The binder covers a stretch of β-strands and neighbouring loops on MxaD, a protein from Betaproteobacteria. The surface is rich in arginines, with acidic residues, serines and tyrosines among them.

Target sequence: MNPRLHIASRAAACTLLGCLAQAALAHGPTPQKIDEQVEVAAPPAAAWALVGDFTRFATWHPGLAASTADRGNSVGSRRTLTLARGGTLTEELDERLDGEMSMSYRSGRDLDPAVLPVGSYSVRLRVLPAGSGSRIEWRARAYRADSGNEPAEGQDDEAAVTALREFIRPALAAAREQLQPR

Starting binder, a 68-residue helical minibinder: MNEELEQRYDEAFKEFQELVEERGNVSEKYKKKYVKYQRNFLFSDEIPEEELEELLEEMKESYEELKQ

This is the structural model for those sequences.
């Protein structure tokens, strides 16, 4: 009997198992980290009154022409943001805690890559004491718009990070200006 | 830092999030679980390894319960 045939049969089984192991190790895009903050002169309660209202994003975000929310500041509320440059974004409120001065929300399922080159994102916004004033923290985790292994330019990880930074930094800067003492 | 564990957590959270979104309306039990898992997704690189591993296992169980 040829022992090579027995070894070859076992090698074929190992090869098949190896292929399954490679497929099991394959995974989708890694979420990108976008952590932005600003320090403001106003005390935490005043900062939270401005940035913690899910319904009024356009009142402090200069890139927004409008914002509307279908359930106010209630969990599950969806807001529609009308960009000054054109297009809309939707976001859903997942948690809002006045006592912690924090809220979490996520991008809507209908995010259009032509409007924002991001597949999806989750956000936690917090207001914290900082010296005699406050710090507003905006922390996001985001997936690129092109989920493929070789994403298209303009829909890759860098595009998602850049888009979210350019989206939020002007808003944080404007919040700082609005929260200056008189 | 355990990057493999972070990746496993992030992938499990994405699956859990998609299931919640597909259902459209889940009980308060699962809404509270979703918020807990989302918070830890946003801070997964700051969670102690043992705590993140426990959250991952809990989330997998919650996924299977909700899926039924």
């Amino acid at each position: 009997m040829n022992p090579r045939l027995h070894i070859a049969s076992r090698a074929a089984a190992c090869t098949l198992l190896g292929c399954l192991a490679q497929a099991a190790l394959a995974h989708g895009p890694t979420p990108q980290k976008i952590d932005e903050q600003v320090e403001v002169a106003a005390p935490p309660a005043a900062a939270w009154a401005l940035v913690g209202d899910f319904t009024r994003f356009a009142t402090w975000h200069p890139g927004l022409a409008a914002s509307t929310a279908d359930r106010g500041n209630s969990v599950g509320s969806r807001r529609t943001l009308t960009l000054a440059r054109g297009g809309t974004l939707t976001e859903e409120l997942d948690e809002r805690l006045d006592g912690e001065m924090s809220m979490s929300y996520r991008s809507g399922r209908d995010l259009d890559p032509a409007v924002l080159p991001v597949g999806s994102y989750s956000v936690r916004l917090r207001v914290l004491p900082a010296g005699s004033g406050s710090r507003i923290e905006w922390r996001a985790r985001a997936y690129r718009a092109d989920s493929g292994n070789e994403p298209a330019e303009g829909q890759d990880d860098e595009a998602a990070v850049t888009a979210l930074r350019e989206f939020i930094r002007p808003a944080l800067a404007a919040a700082r200006e609005q929260l200056q003492p008189r | 830092m355990n990057e493999e564990l972070e990746q496993r957590y992030d992938e499990a959270f994405k699956e859990f999030q998609e299931l919640v979104e597909e259902r459209g309306n889940v009980s308060e039990k699962y809404k509270k679980k979703y918020v807990k898992y989302q918070r830890n997704f946003l801070f997964s690189d700051e969670i102690p390894e043992e705590e993140l591993e426990e959250l991952l296992e809990e989330m997998k169980e919650s996924y299977e319960e909700l899926k039924q």

All structures here are computed, and every effect on binding comes from calculation rather than experiment.

At the outset, the binder's second helix lays Tyr34, Val35, Gln38 and Arg39 near the target's Asp94 and Glu95, and Phe41, Leu42 and Phe43 against the strands bearing Ser122, Arg124, Arg139 and Arg141. Each round mutates the template, the best design so far.

The first round puts tyrosine in place of Gln38, and the design underperforms badly in silico. The glutamine hydrogen-bonds to the target's Asp94, whereas the tyrosine only grazes Ser120, Ser122 and Tyr143, with the binder docked differently. The ring probably cannot fit where the slimmer amide sits.

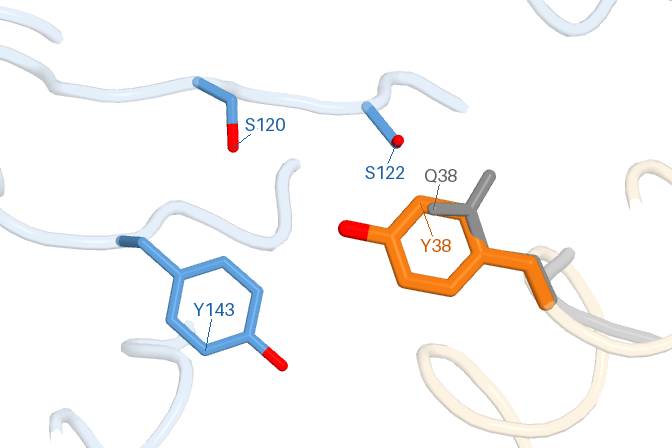
Tyrosine in place of Gln38 near the target's Ser120, Ser122 and Tyr143, with the old binder overlaid on the new pose, the old side chain gray, the new one orange and target residues blue. Throughout, dashed lines are the polar contacts of just the one model drawn; only those that persist from model to model count as bonds in the text.

Lysine in place of Arg23, together with tryptophan in place of Phe41, is predicted to be deleterious. Position 23 makes no lasting contact either way. Tryptophan keeps the phenylalanine's packing on the target's Pro31, Arg141 and Tyr143 but loses Ser122, as does the binder's Leu42. The larger ring is the likelier culprit, though it is not tested alone.

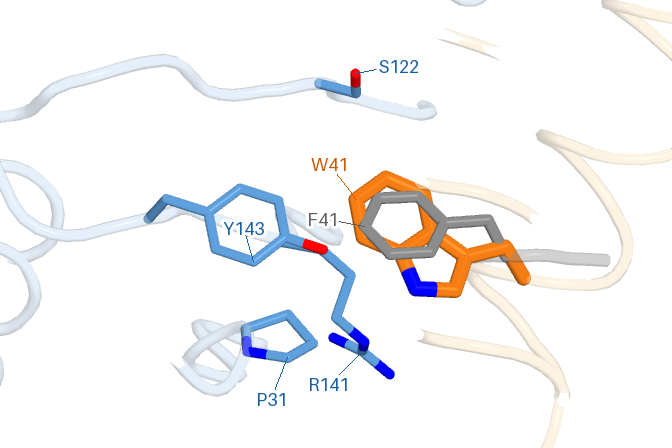
Tryptophan in place of Phe41, with the target's Pro31, Ser122, Arg141 and Tyr143.

With aspartate in place of Phe43, the design outperforms the template in silico. The phenylalanine, at the end of the second helix, merely rests against the target's Arg124 and Arg139, while aspartate forms salt bridges with both. Pairing those charges seems worth more than covering them, and Asp43 is carried forward.

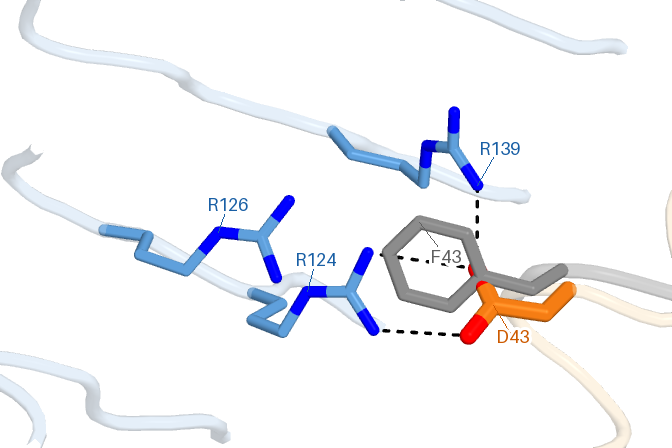
Aspartate in place of Phe43, with the target's Arg124, Arg126 and Arg139.

Tryptophan in place of Asp10 is predicted to be neutral. This first-helix position already touches the target's Pro31, and the indole adds Thr30, but the binder's Asp45 loses its salt bridge to Arg141. The extra surface brings no apparent net gain, and Asp10 stays.

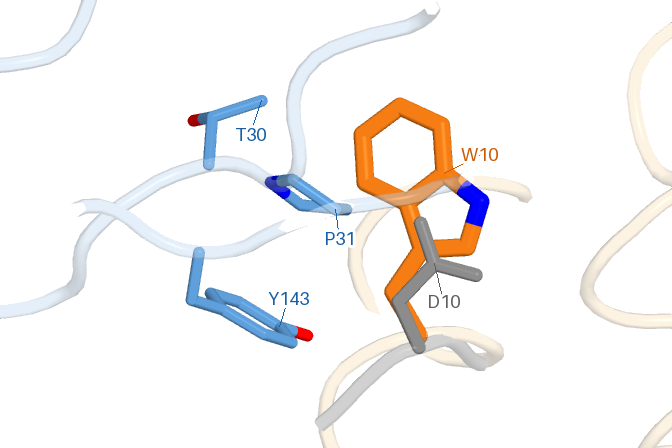
Tryptophan in place of Asp10, with the target's Thr30, Pro31 and Tyr143.

Methionine in place of Phe41 is predicted to be very harmful. Of the phenylalanine's partners on the target, only Arg141 remains, while Pro31, Ser122 and Tyr143 are lost. A flexible chain presumably cannot span the site as a flat ring does.

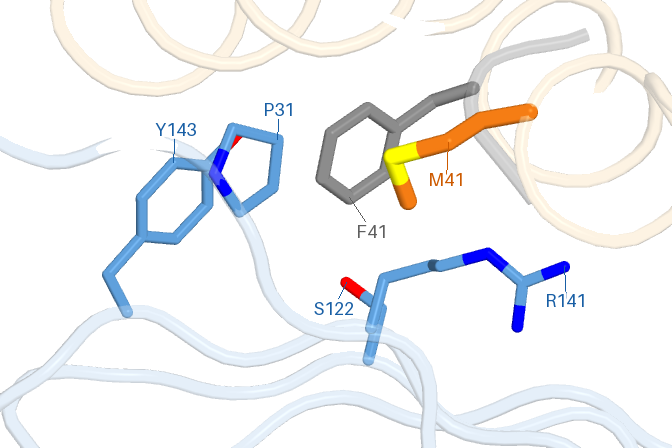
Methionine in place of Phe41, with the target's Pro31, Ser122, Arg141 and Tyr143.

Next comes asparagine in place of Glu21, which is predicted to be beneficial. In the first helix, the glutamate forms salt bridges with the target's Arg106 and Arg109; asparagine hydrogen-bonds to the former and packs on the latter. Meanwhile, the binder's Gln38 switches a hydrogen bond from Ser104 to Ser122. Giving up salt bridges does not itself explain a gain, but the shorter residue may let the binder settle better. Asn21 joins the template.

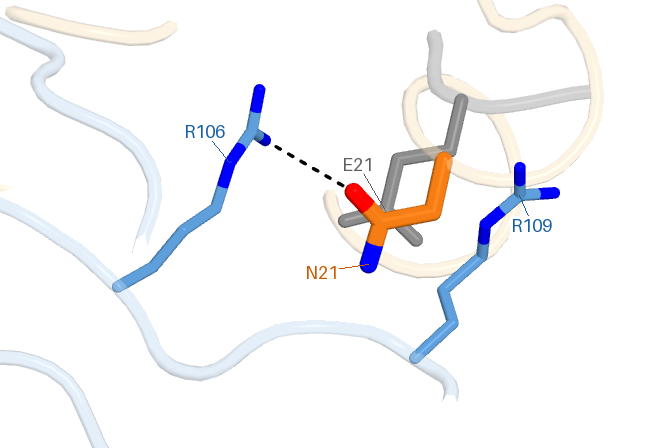
Asparagine in place of Glu21, with the target's Arg106 and Arg109.

A design with leucine in place of Phe41 underperforms by a wide margin in silico. Like methionine, leucine reaches only the target's Arg141. The binder also shifts, and its Leu42 comes away from Ser122 and Arg141. Hydrophobicity alone appears insufficient here.

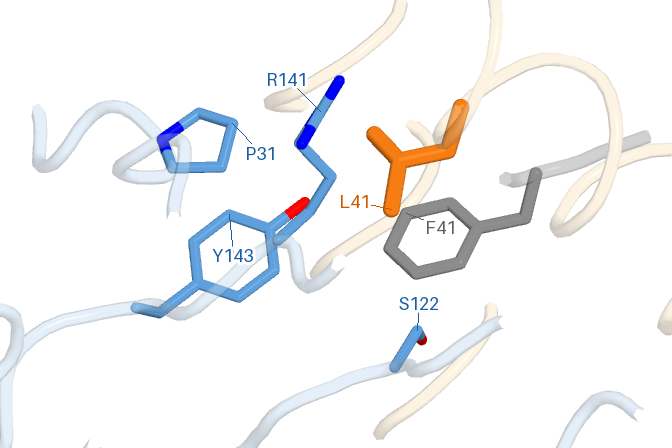
Leucine in place of Phe41, with the target's Pro31, Ser122, Arg141 and Tyr143.

Histidine in place of Glu4 is predicted to be harmless but no help. Neither side chain, near the start of the first helix, engages the target consistently, so the template is unchanged.

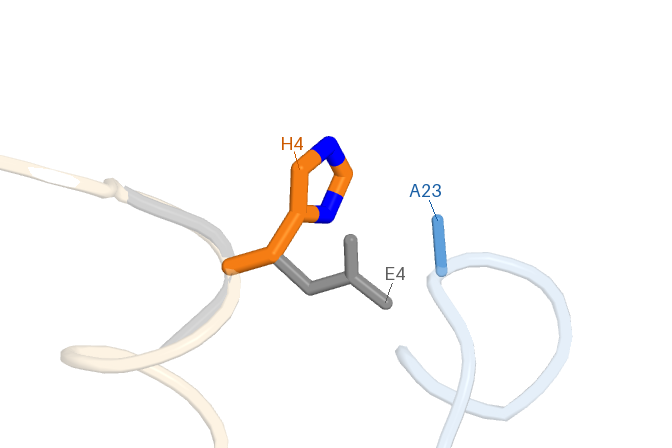
Histidine in place of Glu4 near the target's Ala23, with the old binder overlaid on the new pose.

Alanine in place of Val35 and asparagine in place of Arg39 are together predicted to be helpful. Valine packs on the target's Asp94 and Glu95, alanine on Glu95 alone, and the arginine's salt bridge to Glu95 becomes a hydrogen bond from asparagine. The binder's Leu42 gains packing on Arg124, although Tyr34 loses a hydrogen bond to Arg106. Smaller side chains may seat the helix more comfortably. Neither mutation can claim the credit alone, and both are kept.

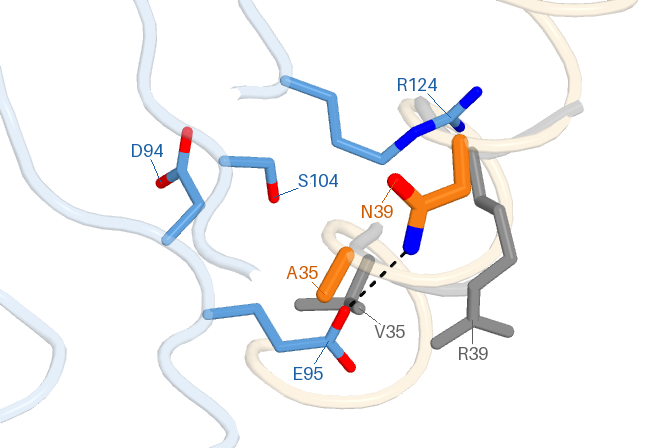
Alanine in place of Val35 and asparagine in place of Arg39, with the target's Asp94, Glu95, Ser104 and Arg124.

Tyrosine in place of Asp45 makes no real difference in silico. In the loop after the second helix, the aspartate forms salt bridges with the target's Lys33 and Arg141; tyrosine packs on both and hydrogen-bonds to the target's Asp35. Other binder residues pick up polar contacts with Arg141, but Leu42 loses its backbone hydrogen bonds to Arg139 and Arg141. The exchanges seem to cancel, and Asp45 remains.

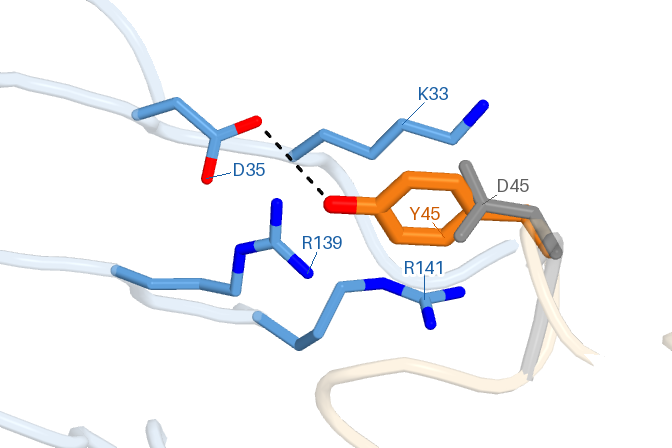
Tyrosine in place of Asp45, with the target's Lys33, Asp35, Arg139 and Arg141.

Combining arginine in place of Tyr34 with proline in place of Asn39 is predicted to be severely deleterious. The template's tyrosine lies on the target's Asp94 and Arg106, and its asparagine bonds to Glu95. The mutant cannot be placed reliably, so its contacts are unknown. Arginine might be repelled by Arg106, proline might disrupt the helix, or both.

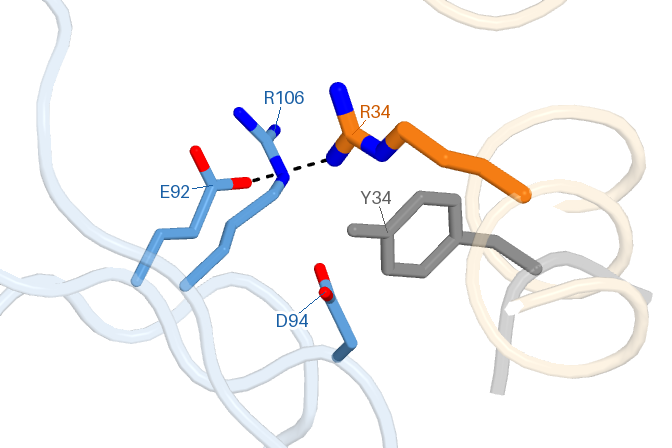
Arginine in place of Tyr34, with the target's Glu92, Asp94 and Arg106.

With arginine in place of Gln38 and proline in place of Glu46, the design falls far behind the template in silico. The glutamine's hydrogen bonds to the target's Asp94 and Ser122 give way to a salt bridge with Glu95, while proline forfeits the glutamate's salt bridge to Arg139. The binder shifts, its Ala35 and Asn39 leaving Glu95 and its Phe41 leaving Ser122. The long arginine may displace the helix, but the loop mutation could be equally responsible.

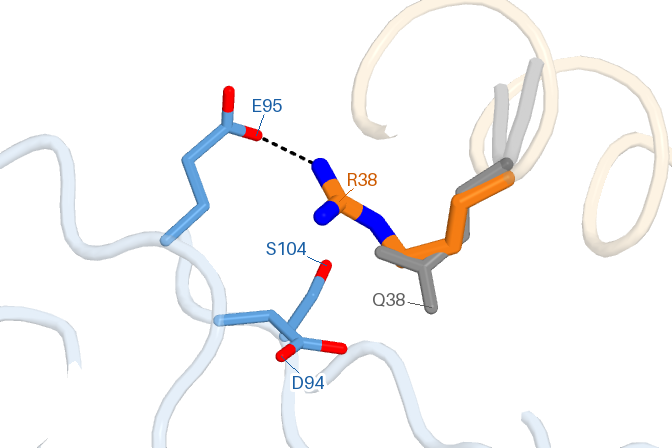
Arginine in place of Gln38 near the target's Asp94, Glu95 and Ser104, with the old binder overlaid on the new pose.

Glutamate in place of Gln38 is predicted to be neutral. It retains the hydrogen bond to the target's Ser122, but trades the one to Asp94 for an approach between like charges, while the binder's Asn39 gains a bond to Ser104. Set beside tyrosine and arginine, this suggests that size and shape matter more here than charge. The template keeps glutamine.

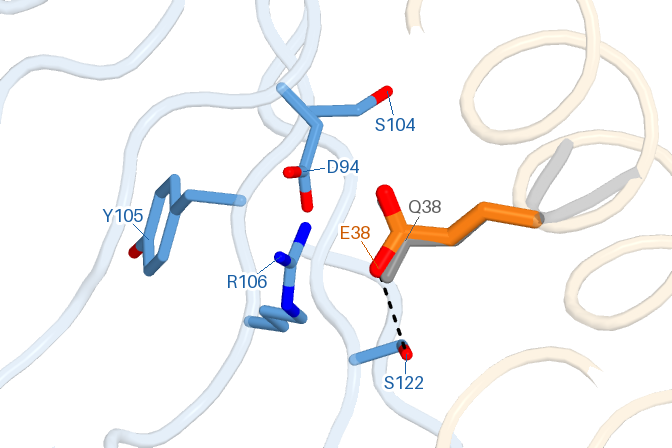
Glutamate in place of Gln38, with the target's Asp94, Ser104, Arg106 and Ser122.

Methionine in place of Ala12 neither outperforms nor underperforms in silico. This first-helix position has no persistent contact with the target before or after, and the mutation is not kept.

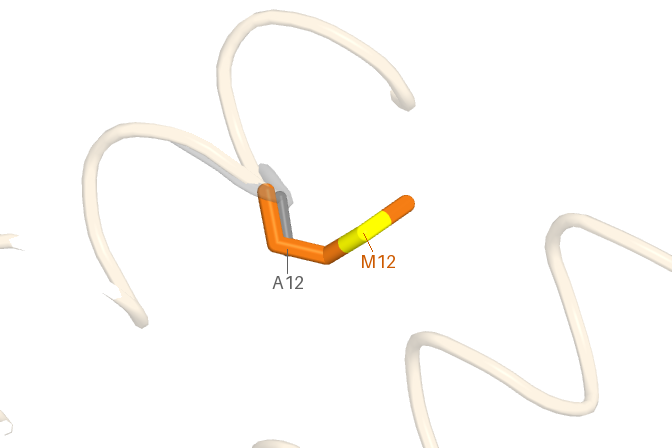
Methionine in place of Ala12, with no target residue near enough to draw.

Arginine in place of Asn39, along with leucine in place of Glu58, is predicted to be strongly harmful. Arginine restores the salt bridge to the target's Glu95, yet the binder's Leu42 loses its backbone hydrogen bond to Arg139. Position 58, in the third helix, stays clear of the target. Arginine may be too bulky for the helix as now seated, though an indirect effect of the leucine cannot be excluded.

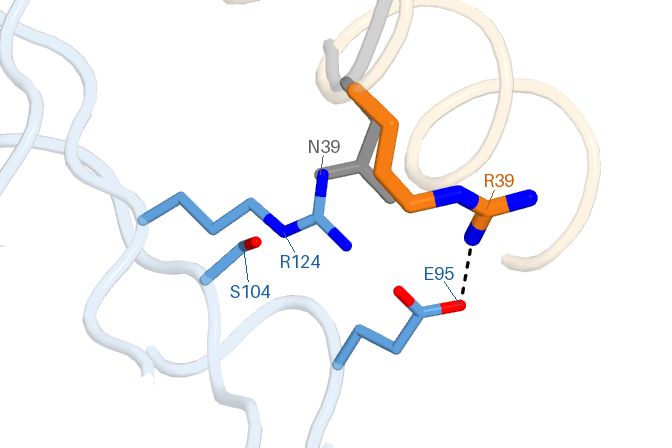
Arginine in place of Asn39, with the target's Glu95, Ser104 and Arg124.

The best design overall emerges from round nine and carries Asn21, Ala35, Asn39 and Asp43. It far outperforms the starting binder in silico, and its interface is predicted with confidence.

Final binder: MNEELEQRYDEAFKEFQELVNERGNVSEKYKKKYAKYQNNFLDSDEIPEEELEELLEEMKESYEELKQ

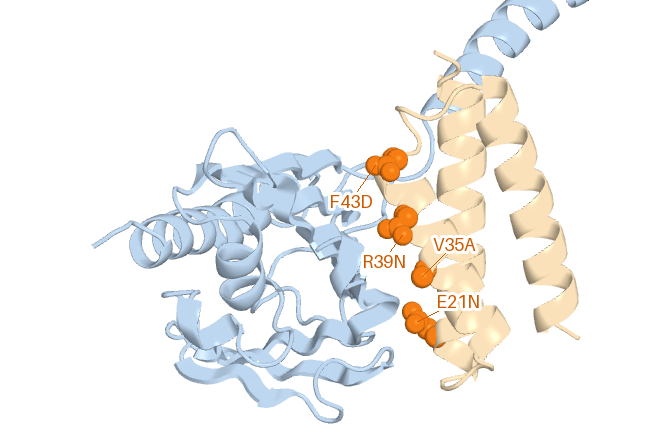
The final complex, with the target pale blue, the binder pale orange and side chains that differ from the start as orange spheres.

For this target, the predictions favor an interface built on the binder's second helix. Phenylalanine at 41 spans the target's Pro31, Ser122, Arg141 and Tyr143. Leu42, never varied, packs beside it and makes backbone hydrogen bonds to Arg139 and Arg141. Aspartate at 43 pairs with the target's Arg124 and Arg139, and the binder's Asp45 and Glu46 extend the acidic edge, though tyrosine is tolerated at 45.

Facing the target's Asp94 and Glu95, the favored arrangement is Tyr34, glutamine or glutamate at 38, and the compact pairing of Ala35 with Asn39. On the first helix, asparagine at 21 is preferred to glutamate against the target's Arg106 and Arg109.

The predictions disfavor methionine or leucine at 41 and tyrosine at 38. Less certainly, because they appear only in paired mutations, they argue against tryptophan at 41, arginine at 34, 38 or 39, and proline at 39 or 46. A salt bridge is not automatically a predicted gain, particularly when the side chain that makes it may unseat the helix.